The target was a DUF4360 domain-containing protein from Actinomadura.

Target sequence: MMNAGHTAITALSAALVLTPLPASADADVPPPGSVSVALTTLSGSGCPQGTVMIDSRVESFTVRYSNYRAMAGVDQPPRSFRKSCSGGLKVSHPPEFTYGIMKVKQEGYGELQDGASGSMRSAFSHPGAPAGKGSEHVIQGPYFHNWQFIDQSDVPEVPVKPCDSPSTITLATEMRIDAGTSDNSKTSYMVLDDVDNDPGSTYHFYWKHC

Starting minibinder: MEEKYSVKRVENLETGDGVIEVLDEDDFFINQVEESDIDNAEELLENKPQELAEKAIKFYQEQ

Backbone model:
Amino acid sequence: MMNAGHTAITALSAALVLTPLPASADADVPPPGSVSVALTTLSGSGCPQGTVMIDSRVESFTVRYSNYRAMAGVDQPPRSFRKSCSGGLKVSHPPEFTYGIMKVKQEGYGELQDGASGSMRSAFSHPGAPAGKGSEHVIQGPYFHNWQFIDQSDVPEVPVKPCDSPSTITLATEMRIDAGTSDNSKTSYMVLDDVDNDPGSTYHFYWKHC
Amino acid sequence: MEEKYSVKRVENLETGDGVIEVLDEDDFFINQVEESDIDNAEELLENKPQELAEKAIKFYQEQ
Repeated sequence: MMNAGHTAITALSAALVLTPLPASADADVPPPGSVSVALTTLSGSGCPQGTVMIDSRVESFTVRYSNYRAMAGVDQPPRSFRKSCSGGLKVSHPPEFTYGIMKVKQEGYGELQDGASGSMRSAFSHPGAPAGKGSEHVIQGPYFHNWQFIDQSDVPEVPVKPCDSPSTITLATEMRIDAGTSDNSKTSYMVLDDVDNDPGSTYHFYWKHC
Repeated sequence: MEEKYSVKRVENLETGDGVIEVLDEDDFFINQVEESDIDNAEELLENKPQELAEKAIKFYQEQ
């Protein structure tokens, strides 16, 4: 008589525990740990191979650069005044969700001499959200500080990826230094690479149910 | 005669498949498409890069 040892109540409880529970049907965002973003292509002088990392969260992903510096001055390489980076990304997420990008925050450091300027142009795209012209931000020297650029859309107007389209994103950035009328014996530069403060480009998801 | 675009081939880091990258005349990224999605992409890349760029832009916009 081994039936009490099988504990039919325990077997029923184990069967209930073994059934996968769906993510909450009313959840506004995917479950923690269910979103990841991976590079599929990378190109440009601002992101040499091996210098880019991506940190992914449900609410956002951050692209971290370790060598994205544009600079101008008589002792600087002539082609270093312009750097660029473009990349393709693949987003993994539960299939009952889709996304748009509602906010882009980019952070770095710069030292621009009086009469110099620095600029950053950026764009992203995904199915349903063409890149268009992107955005451009300009800093005029003298400027010797951390910088931050934010581009944000109102939520009802965030373009959303169609549910049956590929979950891909393209990113494009360009930084330029114009020495202008500055004392060219001094370097002007901008960096999207600040080892002390862990800056980068953060792209905030807007999640929707399919 | 007038070159509005430049194109280059890069590799998908996960698959090794060819990807056509399109840049504007200021070398700013416009888009990219899988090489296999464009008929005759290899020959166009070598011989008619402006035509390849235009096909890639059109393909992407129709996604």

All structures and effects were computed rather than measured, with each outcome drawn from a comparison of predicted interfaces.

The first mutant combined E14F, F28W and F29N in the binder and was predicted to impair binding severely relative to the starting design. Originally, loop residue F28 lay against target R121, A123 and A172 through E174, F29 rested on target S86, T170 and A172, and E14 made only glancing contact. The mutant could not be placed reliably on the target, and no single change could be blamed. The starting design remained the running best.

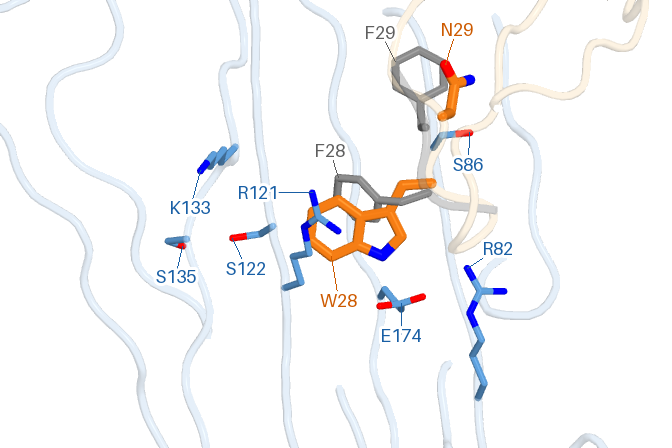
Binder changes F28W and F29N, overlaid on the earlier design's pose near target R82, S86, R121 and E174, with old side chains gray, new ones orange and target residues blue. The close-ups each come from a single predicted structure, whose polar contacts are dashed; the text follows the consensus of the predictions, so the two can differ.

I30L left predicted binding about the same. In the binder's third strand, isoleucine had no consistent target partner, and leucine only grazed target A131. Moving a side-chain branch at the margin of the interface apparently mattered little, and the change was not kept.

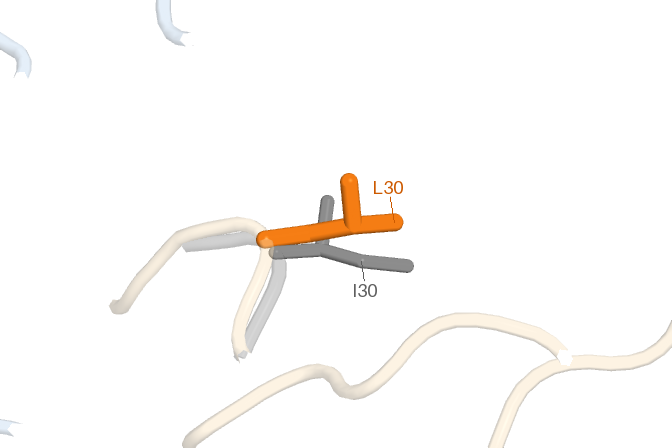
Binder change I30L, with no target residue near enough to be drawn.

E14V was predicted to impair binding sharply. The loop glutamate had only brushed target A38, L39, T40 and K90, yet with valine there was no dependable bound arrangement. Such light contacts did not explain so large an effect, although a negative charge near the target lysine may have helped.

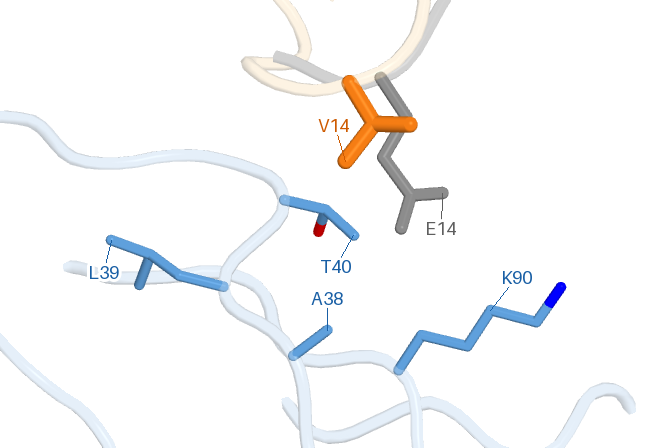
Binder change E14V beside target A38, L39, T40 and K90.

With N31I, predicted binding was essentially unchanged. The third-strand asparagine had made no lasting contact, whereas isoleucine just reached target S125 and A131. Elsewhere, binder E21 lost its hydrogen bond to target S86. The starting design was retained.

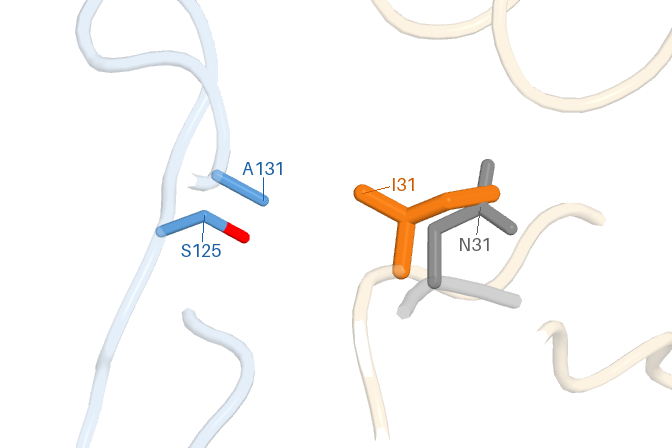
Binder change N31I near target S125 and A131.

E11R made no appreciable difference to predicted binding. Both side chains skimmed target T40 and T41 from the binder's first strand, suggesting that charge counted for little beside these neutral residues. The change was set aside.

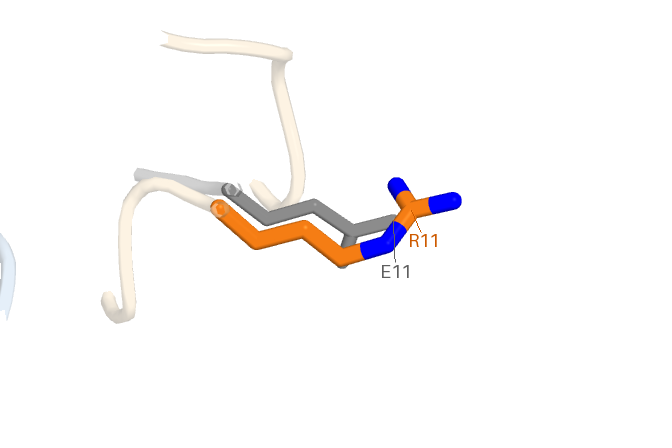
Binder change E11R, with no target residue within drawing range.

E21V was predicted to impair binding. From the second strand, glutamate had formed hydrogen bonds with target S43 and S86. Valine, shorter and nonpolar, held no regular contact, and binder Y60 also stopped packing against target S125. The two serines probably favored a polar partner long enough to reach them.

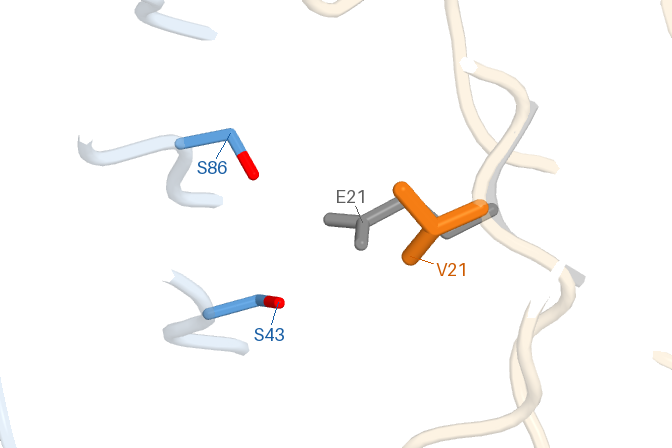
Binder change E21V with target S43 and S86.

For F29W, the prediction was greatly impaired binding. Tryptophan kept the loop's contacts with target S86, T170 and A172 and added A131, but binder Q32 no longer packed against target T41. The larger ring may have displaced its neighbors, so touching more of the target did not mean fitting it better.

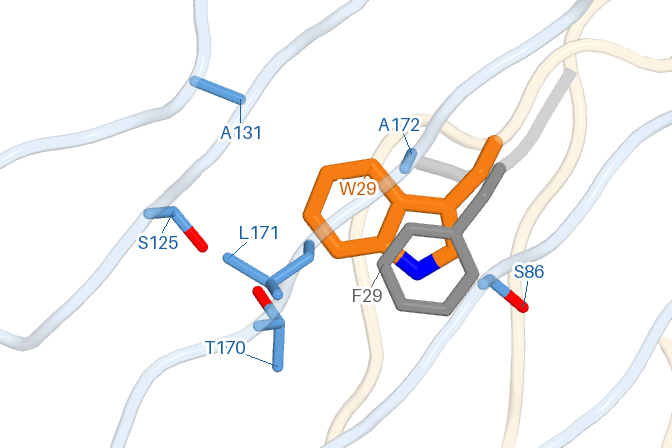
Binder change F29W among target S86, A131, T170 and A172.

Together, L13Y, F29A and N31I were predicted to improve binding, and this mutant became the running best. Tyrosine preserved the leucine's packing on target L39, T40 and T41, along with the loop's backbone hydrogen bond to T40. Alanine kept only a light touch on target S86 and A172, while I31 came just within reach of target S125 and T170.

Other contacts shifted as well. Binder N12 settled against target T40, D26 formed a salt bridge with target R121, and the I30 backbone gained a hydrogen bond to target S125. In exchange, E21 lost its bond to target S43 and Q32 its packing on target T41. Less bulk at position 29 may have let the binder seat differently, but the credit could not be divided, and N31I alone had been neutral. All three changes were carried forward.

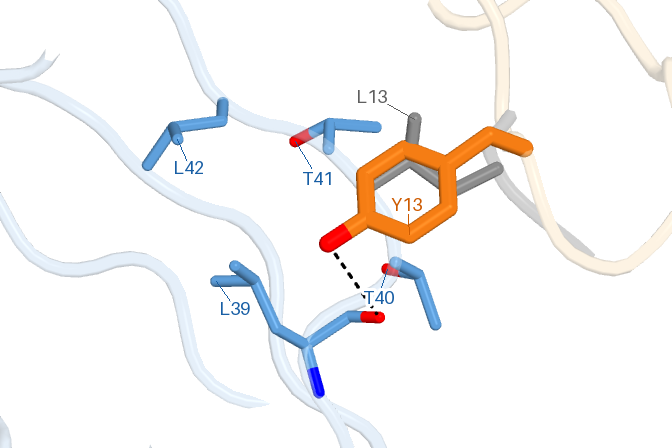
Binder change L13Y against target L39, T40, T41 and L42.

The combination of V19A, I31F and Q32L was predicted to impair binding heavily against the new running best. Alanine gave up the second-strand valine's contact with target T41, and F31 touched the target as lightly as I31 had. In the third strand, L32 retained its packing and backbone hydrogen bond with target T170 but could not supply glutamine's hydrogen bond to T41. Leaving that target threonine less well engaged was a plausible cause, though none of the changes was tested alone.

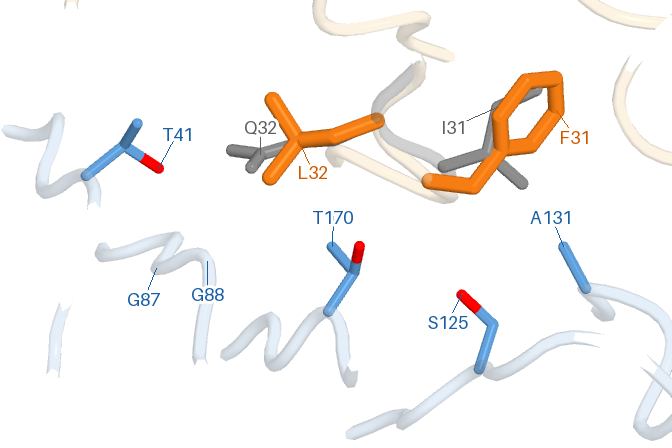
Binder changes Q32L and I31F near target T41, S125, A131 and T170.

A mutant carrying Y13T, F28I and I31R was predicted to impair binding drastically. It yielded no trustworthy model of the complex. Y13 had covered target L39 through T41, F28 had spanned target R121 through A123 and A172 through E174, and I31 had been peripheral. Shrinking both aromatic side chains may have removed important anchors, although the new charge at position 31 could also have contributed.

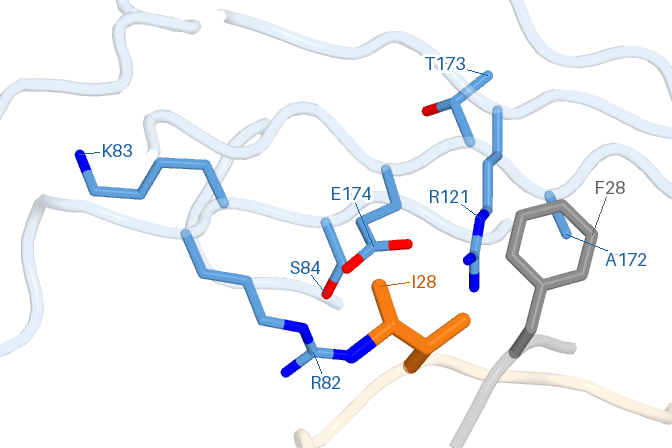
Binder change F28I with target R82, R121, A172, T173 and E174.

Y60L was predicted to impair binding by a wide margin. From the binder's second helix, tyrosine had packed along target S125, H126 and P127, with hydrogen bonds to S125 and to the backbone of S125 and H126. Leucine kept only the contact with P127, which suggested that hydrophobic bulk alone could not satisfy this partly polar site.

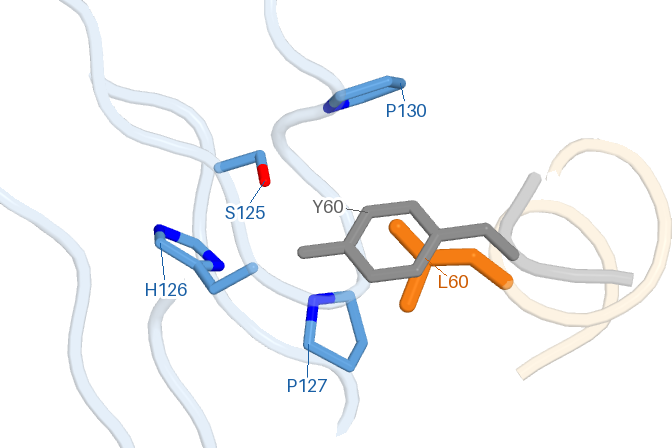
Binder change Y60L beside target S125, H126, P127 and P130.

At the same position, Y60N gave a large predicted impairment of binding. Asparagine lost the tyrosine's interactions and merely grazed target P130 and A131, while binder Q63 came away from target P166. Although able to form hydrogen bonds, asparagine probably lacked the reach and packing surface of a ring.

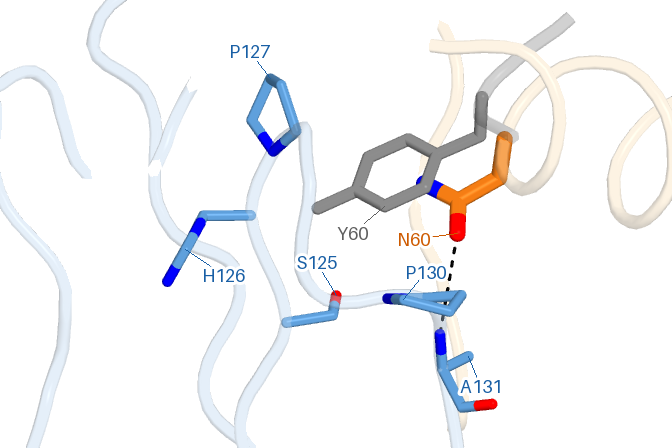
Binder change Y60N beside target S125, H126, P127, P130 and A131.

I30Y was predicted to impair binding strongly. Like isoleucine in the running best, tyrosine packed against target A131 and made a backbone hydrogen bond to target S125. The losses lay elsewhere: binder Q32 gave up its backbone bond to target T170, and Q63 its packing on target P127. Accommodating the larger side chain may have shifted the binder.

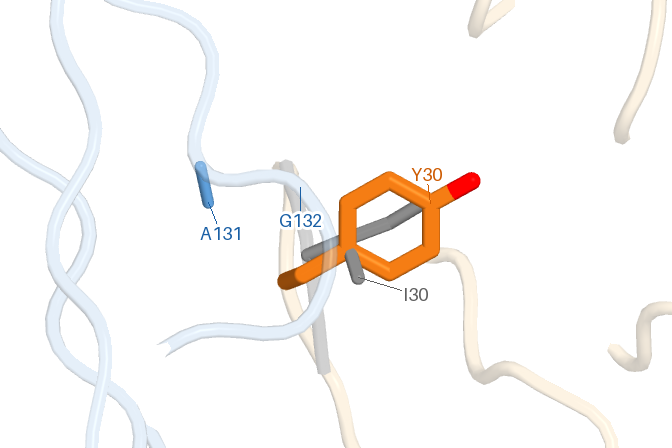
Binder change I30Y next to target A131 and G132.

With I31H, predicted binding was severely impaired. Histidine, like isoleucine, made only faint contact with target S125 and T170, and it also brushed A131. However, binder Y60 lost hydrogen bonds to target S125 and the backbone of H126, so the cost may have come from disturbing that nearby network.

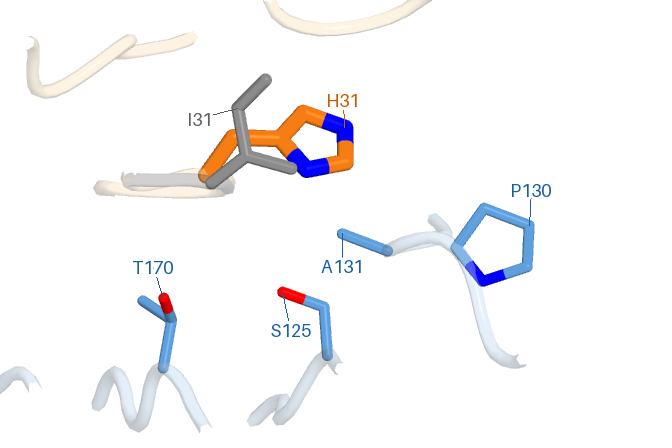
Binder change I31H near target S125, P130, A131 and T170.

E21L, D24P and Q63G were jointly predicted to impair binding greatly. Leucine removed the hydrogen bond to target S86, proline removed a loop salt bridge to target R121, and glycine reduced the binder's terminal packing on target P127 and P166 to a light touch. Binder Q32 also lost its packing on target T170. New contacts elsewhere, including backbone hydrogen bonds to target R82 and S86, evidently did not compensate, and each change's share remained unknown.

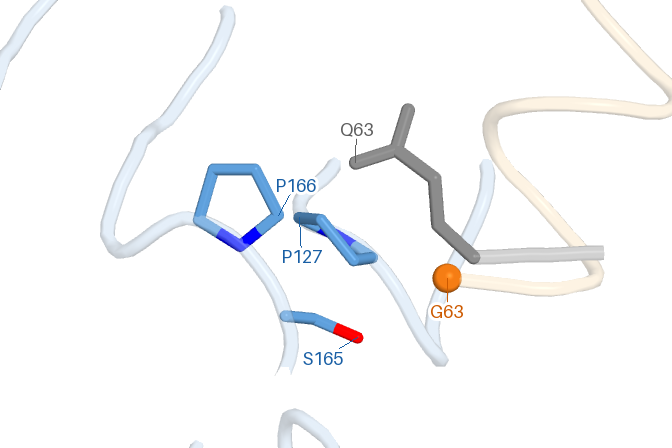
Binder change Q63G with target P127, S165 and P166.

D26L brought a steep predicted impairment of binding. The loop aspartate had formed a salt bridge with target R121, whereas leucine only skirted target R82, R121 and E174. A hydrocarbon side chain was probably a poor match for this charged patch.

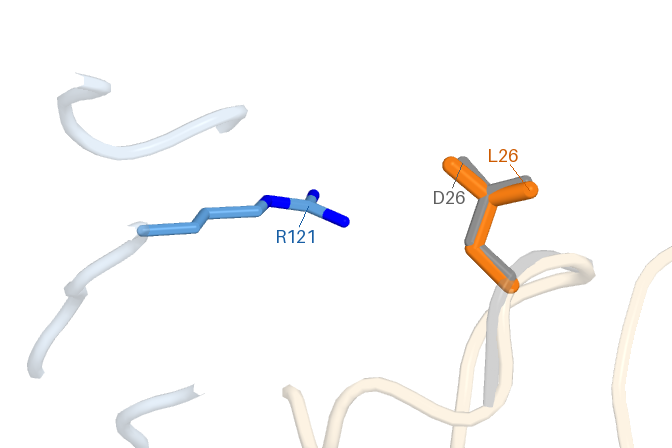
Binder change D26L beside target R121.

Y60H was predicted to improve binding and was incorporated into the running best. Histidine preserved the packing on target S125, H126 and P127 and hydrogen bonds to S125 and the H126 backbone. The bond to the backbone of target S125 disappeared, while a new one joined the backbones of binder H60 and target G128. A compact polar ring seemed to combine packing and hydrogen bonding as neither leucine nor asparagine had.

The adjustment spread further. Binder I31 now packed against target A131, and Q63 both packed against and hydrogen-bonded to target S165. Meanwhile, V19 left target T41, D26 lost its bridge to target R121, and I30 lost its backbone bond to target S125.

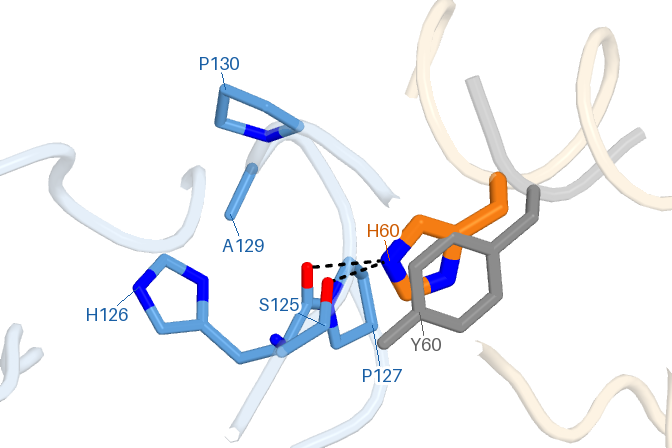
Binder change Y60H among target S125, H126, P127, A129 and P130.

D24G was predicted to impair binding sharply. In the running best, this loop aspartate formed a salt bridge with target K133, while glycine had no stable contact. Binder H60 also lost its hydrogen bonds to target S125 and G128, although V19 and I30 recovered their earlier contacts. Both the missing charge and a more flexible loop could have contributed.

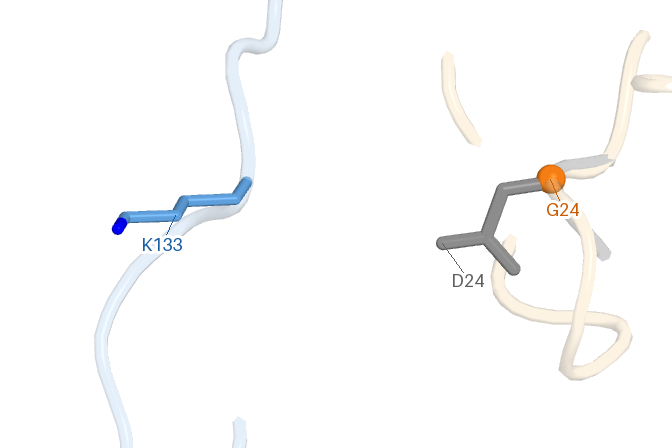
Binder change D24G beside target K133.

The best design overall carried L13Y, F29A, N31I and Y60H. It was predicted to bind far better than the starting design, and its interface was modelled with confidence.

Final sequence: MEEKYSVKRVENYETGDGVIEVLDEDDFAIIQVEESDIDNAEELLENKPQELAEKAIKFHQEQ

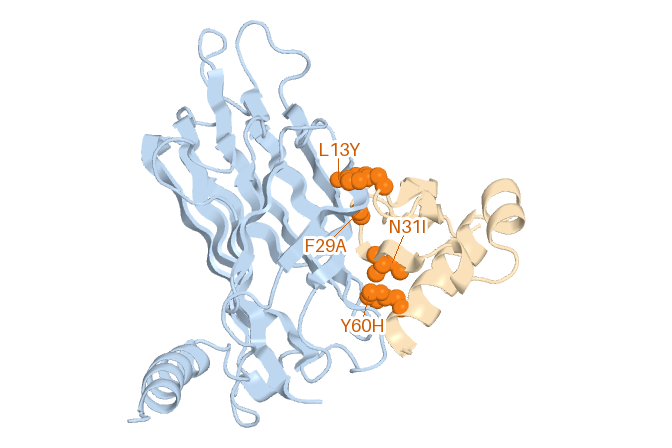
The whole final complex, with the target pale blue, the binder pale orange and the side chains that differ from the start shown as orange spheres.

Taken together, the predictions favored a binder that covered the target's strands and held the adjoining loops with polar contacts. F28 lay across the target strands around A123 and A172, and Y13 covered target L39 through T41. Large nonpolar or aromatic side chains appeared suitable at both positions, although neither was changed alone. Position 60 did best with a ring capable of hydrogen bonding near target S125 through G128, with histidine ahead of tyrosine.

The predictions also favored keeping the binder's acidic residues at positions 14, 21, 24 and 26. In the final model, E14 paired with target K90, E21 bonded to target S86, and D24 and D26 paired with target K133. Binder Q32 linked target T41 and T170, and alanine sufficed at position 29, though both were examined only in combinations. The changes to avoid, by these predictions, were replacing those acids with nonpolar residues or glycine, removing the ring at position 60, and introducing tryptophan at 29, tyrosine at 30 or histidine at 31.